Student: The target is a bacterial KilA-N DNA-binding domain protein, with this sequence: MNISQLDVEDKIIEIRNKHVIIDSDIAQLYGVETKRINEAVSRNPGKFPEGYLVELTEQEKQEVVANCDHLTSLKFSPNLPKAFTEKGLYMLATILKSPKATETTLAIIETFTKVREISRTIKAIPQTPQNSPKYQELMQKLSRAYGSLIGQN

The starting design is an 88-residue minibinder: SEEALRELERFKERYRRRMAREEEVLFIIFPSILPLLFRHARGSRRSRARLERRIDRVGDRFEFRLYRFAISRIFYRVELERREARVQ

Folding the sequences together gives this model.
């Protein structure tokens, strides 16, 4: 079996219960070098408060390298990579002042919003009385939101 | 430019295969959530707590895969635009 052909490239990863995108993948997305991403952070530390980025620990880097085929080259890098939440991506886009970076980041932010809505709906259904109109509303909402997200191109 | 066209078609085909597999996984996971919700609706008080914890775990796994699927689609669109520009 060809394992690499079974794997979707894991552009979004989970670090400390946060869904984030690693700096080298963001650089690829924005069409810049990773050092431009790192310079944006280092020159603007006050613009990346808690919840905007994480710096991977050595253990987290090793786990990412082991589990994400497109990131195996990180094991040769001496640096610990950074990874960004949607808030961090928005801030990067404003610092880089690129219309392409801004457009792309807004699409990512909207995606995070839609996925959170689906997740919240799934978790709300068990909390809702089964005989209520709200229960049926949530079930319909879940079905529509899933279909909308999967059907997007 | 002919080499760029061949690379473009290989890129499209790799993407289609990868995303077809991810979509298949989502298609398996989404139907597994619905039976859990129906069992919760009809279950005893004791079993509801157990099912709620399972629904939370399945919901979190589903959320991550939805993020991965949808974000990969955005990355694909950006890279496709770049490769199409090189063919011209």
């Amino acid at each position: 079996m060809n394992i690499s052909q079974l794997d979707v490239e894991d552009k979004i990863i989970e670090i400390r219960n946060k869904h984030v995108i690693i700096d080298s993948d963001i650089a690829q997305l924005y069409g810049v070098e990773t050092k431009r991403i790192n310079e944006a952070v280092s020159r603007n530390p006050g613009k990346f408060p808690e919840g905007y980025l994480v710096e991977l620990t050595e253990q987290e880097k090793q786990e990412v390298v082991a589990n994400c085929d497109h990131l195996t080259s990180l094991k040769f890098s001496p640096n610990l990579p950074k990874a960004f939440t949607e808030k961090g991506l928005y801030m990067l886009a404003t610092i880089l002042k690129s219309p392409k970076a801004t457009e792309t980041t807004l699409a990512i932010i909207e995606t995070f919003t839609k996925v959170r809505e689906i997740s919240r709906t799934i978790k709300a259904i068990p909390q809702t009385p089964q005989n209520s109109p709200k229960y049926q509303e949530l079930m319909q909402k879940l079905s529509r939101a899933y279909g909308s997200l999967i059907g997007q191109n | 430019s002919e080499e760029a066209l061949r690379e473009l078609e290989r890129f499209k085909e790799r993407y289609r295969r990868r995303m077809a597999r991810e979509e298949e996984v989502l298609f398996i996971i989404f139907p597994s959530i619905l039976p859990l919700l129906f069992r919760h609706a009809r279950g005893s008080r004791r079993s509801r707590a157990r099912l709620e914890r399972r629904i939370d775990r399945v919901g979190d796994r589903f959320e991550f895969r939805l993020y991965r699927f949808a974000i990969s689609r955005i990355f694909y669109r950006v890279e496709l635009e770049r490769r199409e520009a090189r063919v011209q």

What site does it cover?

Tutor: Its two helices lie against a largely hydrophobic surface, including target I12, F112, V115, I122 and Y146, bordered by charged residues. All structures and binding effects here are computed predictions, not experimental findings.

Student: Binder E63, in helix 2, touches target H19 and V115 and hydrogen-bonds to S119. Does E63→Y reduce predicted binding?

Tutor: Yes, it does, so E63 stays. Tyrosine still meets target V115 and S119, but loses H19 and the hydrogen bond, which probably explains the drop.

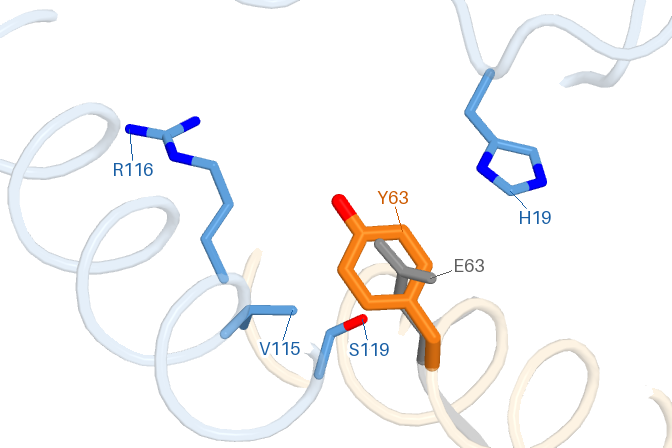
E63→Y, with the old side chain gray, the new one orange, and target H19, V115, R116 and S119 blue. Throughout, dashed lines are the polar contacts of just the one model drawn; the text goes by what most predictions agree on, which may be fewer bonds.

Student: Binder A41, in helix 1, touches target Q130. How does A41→N rank against the working design?

Tutor: They look equivalent in the model, so A41 stays. Asparagine finds no lasting partner, and other helix 1 contacts rearrange.

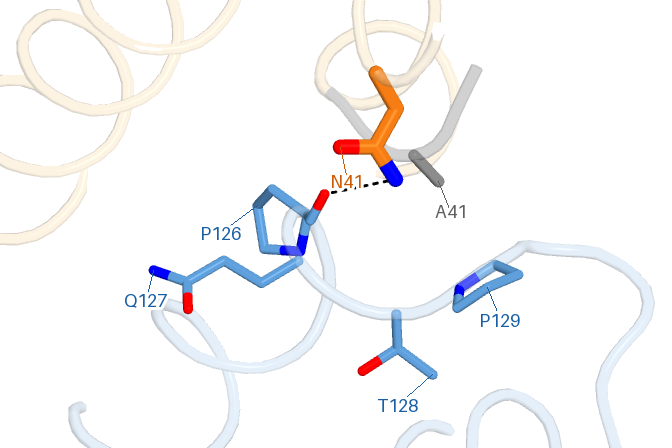
A41→N near target P126, Q127, T128 and P129, with the old binder overlaid on the new pose.

Student: How does A41→E, at the same spot, alter recognition?

Tutor: Predicted recognition is unchanged, and alanine remains. Glutamate also loses target Q130, suggesting that this contact contributes little.

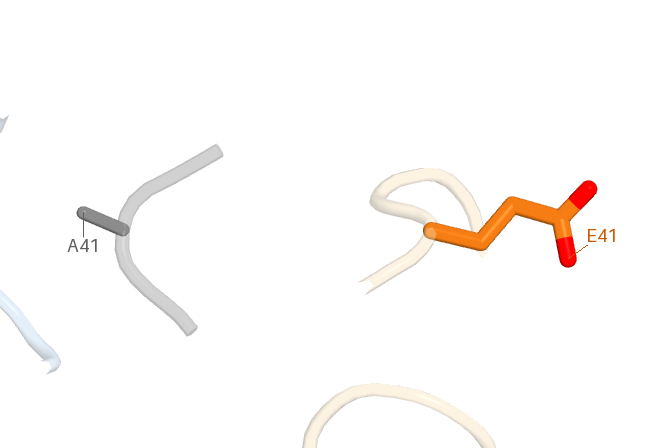
A41→E, with the old binder overlaid on the new pose.

Student: Binder L34, in helix 1, grazes target M139. Which should bind more tightly, L34→F or the working design?

Tutor: The variant is predicted to, and becomes the working design. Phenylalanine rests against target I122 and P126. Its larger hydrophobic surface probably outweighs the loss of binder H40's hydrogen bond to the target backbone.

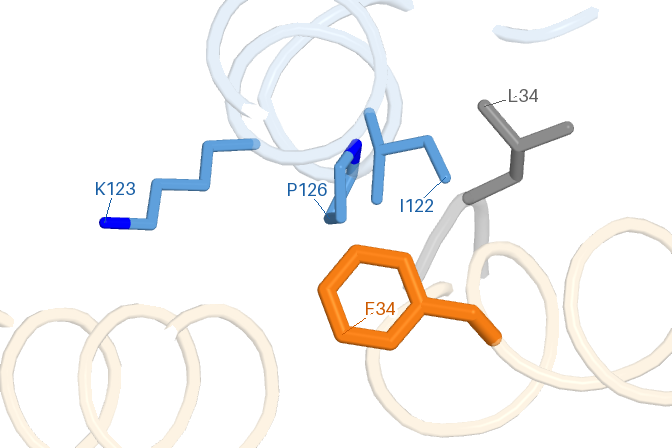
L34→F near target I122, K123 and P126, with the old binder overlaid on the new pose.

Student: Binder V78, in helix 2, contacts target L29 and K100. Does V78→N reduce modelled binding?

Tutor: Yes, so V78 stays. Asparagine hydrogen-bonds to target T104 and the L29 backbone, but that may not repay the cost of shedding its water and giving up hydrophobic contact. Binder D60 also loses its salt bridge to target K123.

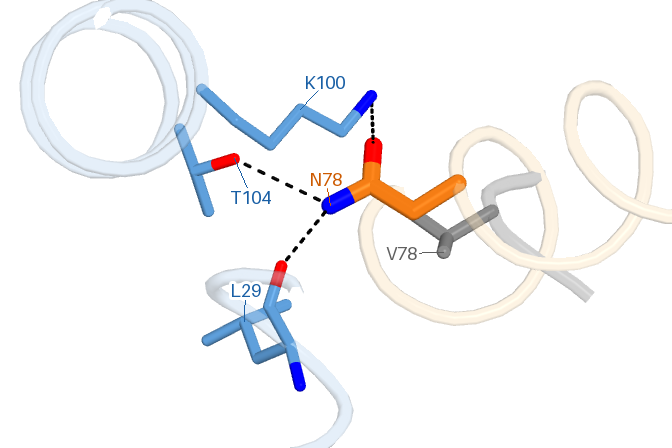
V78→N beside target L29, K100 and T104.

Student: Binder Y67, in helix 2, sits among target I12, H19, F112 and V115. How does Y67→L rank?

Tutor: The variant appears stronger in the model and is carried forward. Leucine touches the same residues, so the contacts don't explain the gain; it may fit this hydrophobic patch more comfortably.

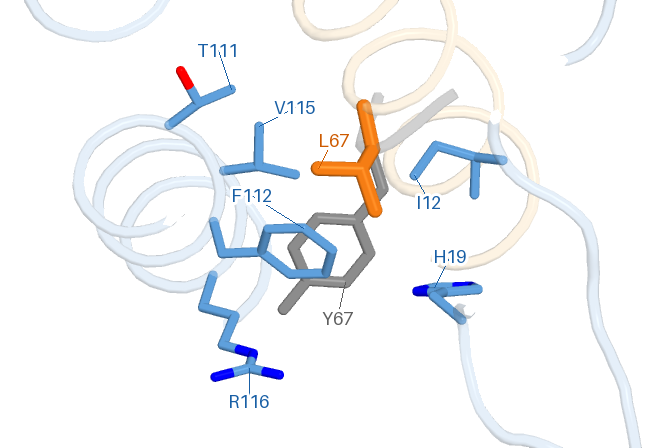
Y67→L among target I12, H19, T111, F112, V115 and R116.

Student: Binder L37, in helix 1, meets target I125, P126 and M139. How does L37→F affect recognition?

Tutor: Computed recognition is unchanged, so L37 stays. Phenylalanine loses those contacts, but binder L26 and F27 gain others, perhaps compensating.

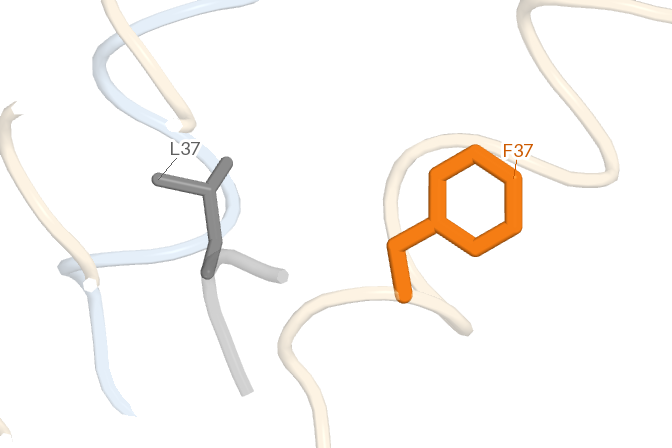
L37→F, with the old binder overlaid on the new pose.

Student: Binder S72, in helix 2, hydrogen-bonds to target E9's backbone. Which is predicted to bind more tightly, S72→A or the working design?

Tutor: Neither, so serine remains. Alanine only brushes target E9 and the binder shifts, suggesting that the hydrogen bond is dispensable.

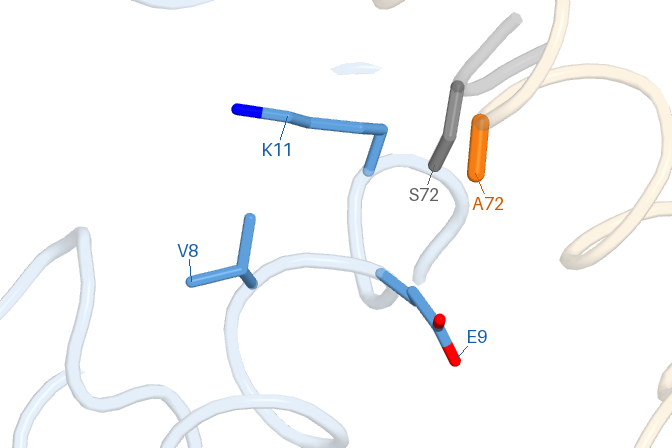
S72→A beside target V8, E9 and K11.

Student: Binder R65, in helix 2, has no consistent target partner. Does R65→Y reduce predicted binding?

Tutor: No, it holds, and R65 stays. Tyrosine finds no partner either, so its ring presumably adds nothing.

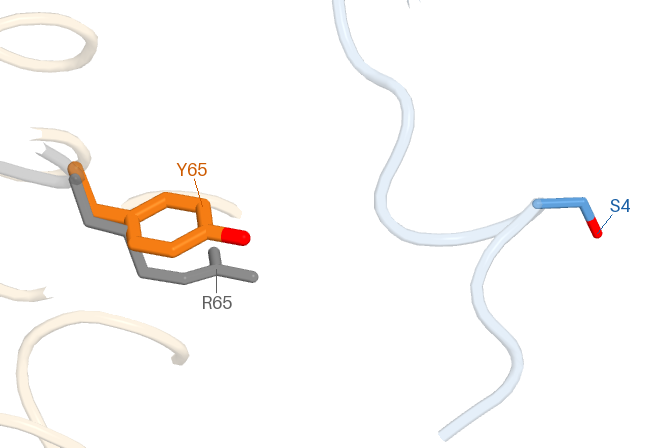
R65→Y near target S4.

Student: Binder R17, in helix 1, also lacks a lasting contact. How does R17→E rank?

Tutor: Level with the working design in the model, so it isn't kept. Glutamate is equally unengaged, which probably makes the charge reversal harmless.

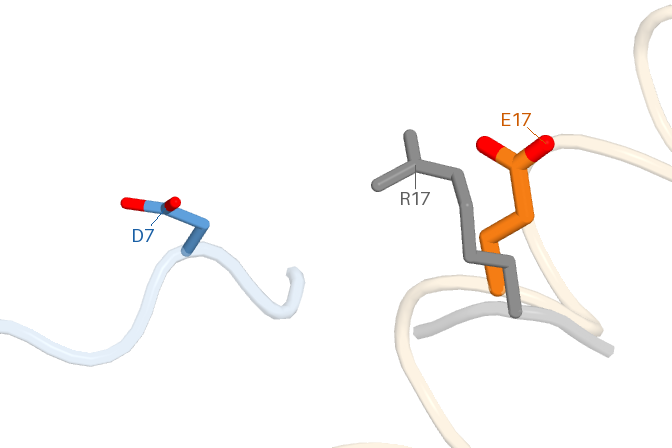
R17→E near target D7.

Student: Binder R68, in helix 2, touches target I12 and forms a salt bridge with D10. How does R68→Q alter recognition?

Tutor: Predicted recognition is about the same, and R68 stays. Glutamine touches target D10 and hydrogen-bonds to the I12 backbone, plausibly trading one polar interaction for another.

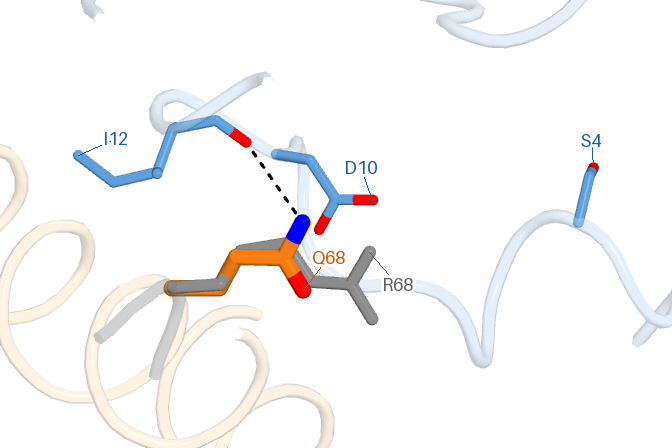
R68→Q beside target S4, D10 and I12.

Student: Back to binder S72 and its bond to target E9. How does S72→Y compare with the working design?

Tutor: The working design is predicted to bind far more tightly and is retained. The variant cannot be placed reliably, so its contacts are unknown. Since alanine is tolerated, tyrosine's bulk is the likely problem.

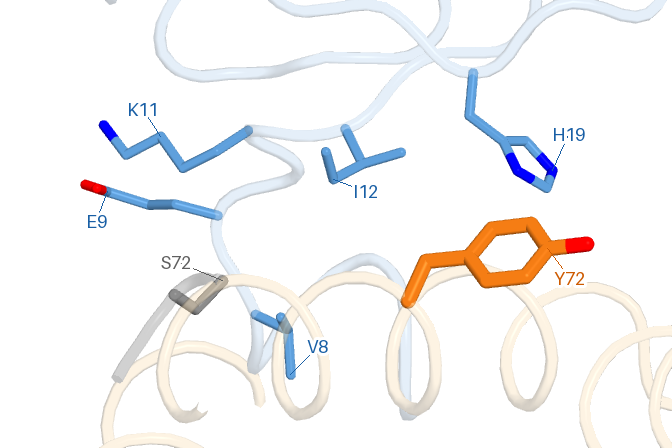
S72→Y overlaid on the earlier design's pose, near target V8, E9, K11, I12 and H19.

Student: Binder F64, in helix 2, lies against target I12, I13 and H19. Does F64→H reduce computed binding?

Tutor: No, it holds, and F64 stays. Histidine hydrogen-bonds to target H19, possibly offsetting the lost hydrophobic contact.

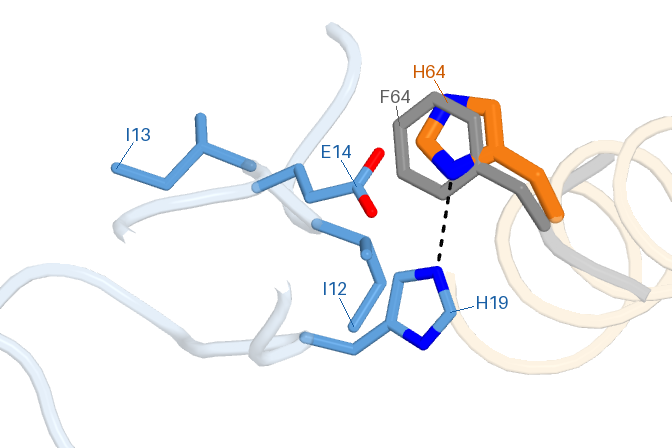
F64→H beside target I12, I13, E14 and H19.

Student: Binder L67 contacts target I12, H19, F112 and V115. How does L67→V rank?

Tutor: The working design binds far more strongly in the model, so leucine stays. Valine loses target H19, and binder E63 and F64 lose contacts too. It is probably too short, and its branching near the backbone suits a helix less well.

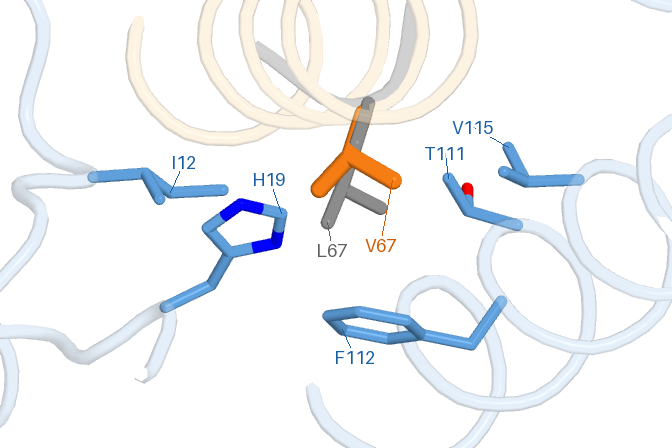
L67→V among target I12, H19, T111, F112 and V115.

Student: Binder F62, in helix 2, rests on target I118, I122 and Y146. How does F62→L alter recognition?

Tutor: Predicted recognition improves, and the change joins the working design. Leucine only skims those residues, while binder L66 regains contact with target I118. The smaller side chain may let its neighbours settle better.

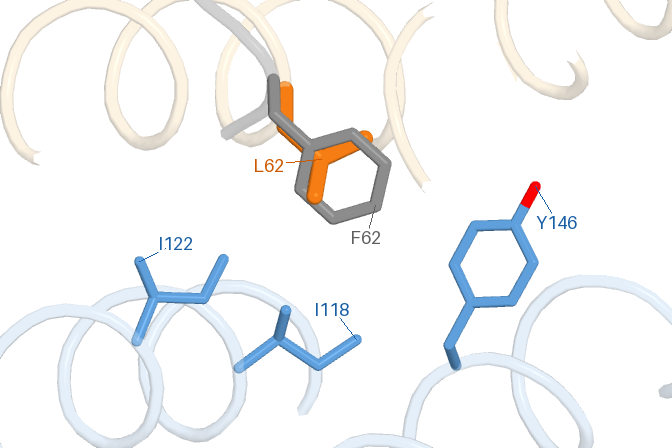
F62→L beside target I118, I122 and Y146.

Student: Binder F38, in helix 1, makes no stable target contact. Which is expected to bind more tightly, F38→P or the working design?

Tutor: The working design, so F38 stays. Proline grazes target P126, and helix 1 contacts rearrange, with binder F30 leaving target L142 and Y146. Proline lacks a backbone hydrogen-bond donor and probably distorts the helix.

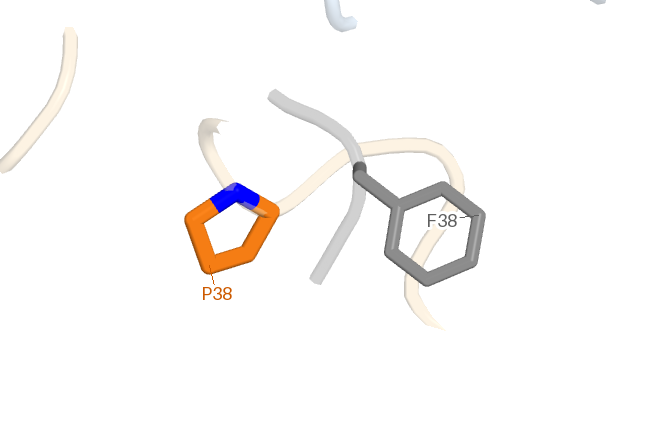
F38→P, with the old binder overlaid on the new pose.

Student: Binder R82, in helix 2, hydrogen-bonds to the backbone of target Q28 and L29. Does R82→Q reduce predicted binding?

Tutor: No, it holds, and R82 stays. Glutamine only brushes target Q28 and K100, but binder E79 gains a hydrogen bond to target Q28, which may compensate.

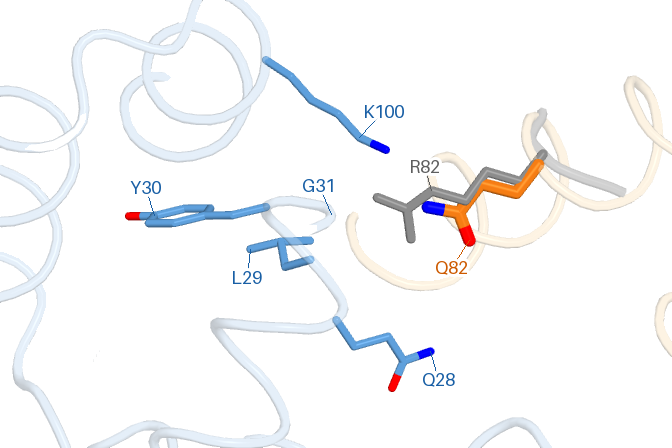
R82→Q near target Q28, L29, Y30, G31 and K100.

Student: Which design comes out best overall?

Tutor: The one carrying L34→F + Y67→L + F62→L. It is predicted to bind far better than the start, with a confidently modelled interface. Its sequence is: SEEALRELERFKERYRRRMAREEEVLFIIFPSIFPLLFRHARGSRRSRARLERRIDRVGDRLEFRLLRFAISRIFYRVELERREARVQ

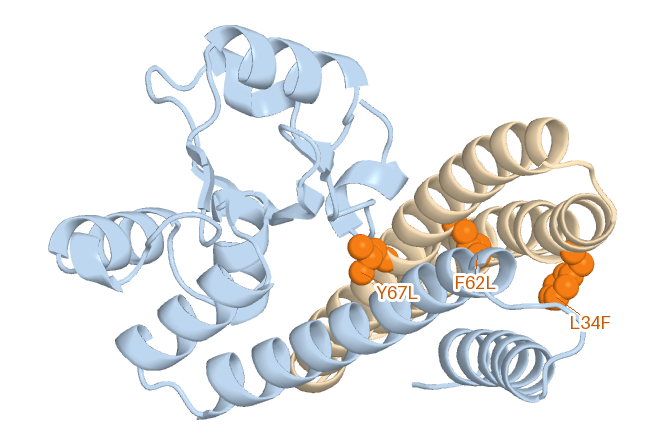
The final complex, with the target pale blue, the binder pale orange, and side chains that differ from the start as orange spheres.

Student: So what does this target want from a binder?

Tutor: The predictions favor a well-fitted hydrophobic face on intact helices. Binder L66, L67, I71, I74, F75 and V78 form its main stretch, while F30, I33, F34 and L37 cover the region around target I122, P126 and L142. In the final model, binder F34 lies against target M139 and L142.

Preferred size depends on the binder position: phenylalanine over leucine at 34, the reverse at 62, and leucine over tyrosine or valine at 67. The predictions also favor glutamate at 63, bonding to target S119, and a small residue at 72. Binder positions 17, 37, 41, 64, 65, 68 and 82 tolerate the changes tried, without gain. The changes to avoid are tyrosine at 63, asparagine at 78, proline at 38 and, above all, valine at 67 or bulky tyrosine at 72.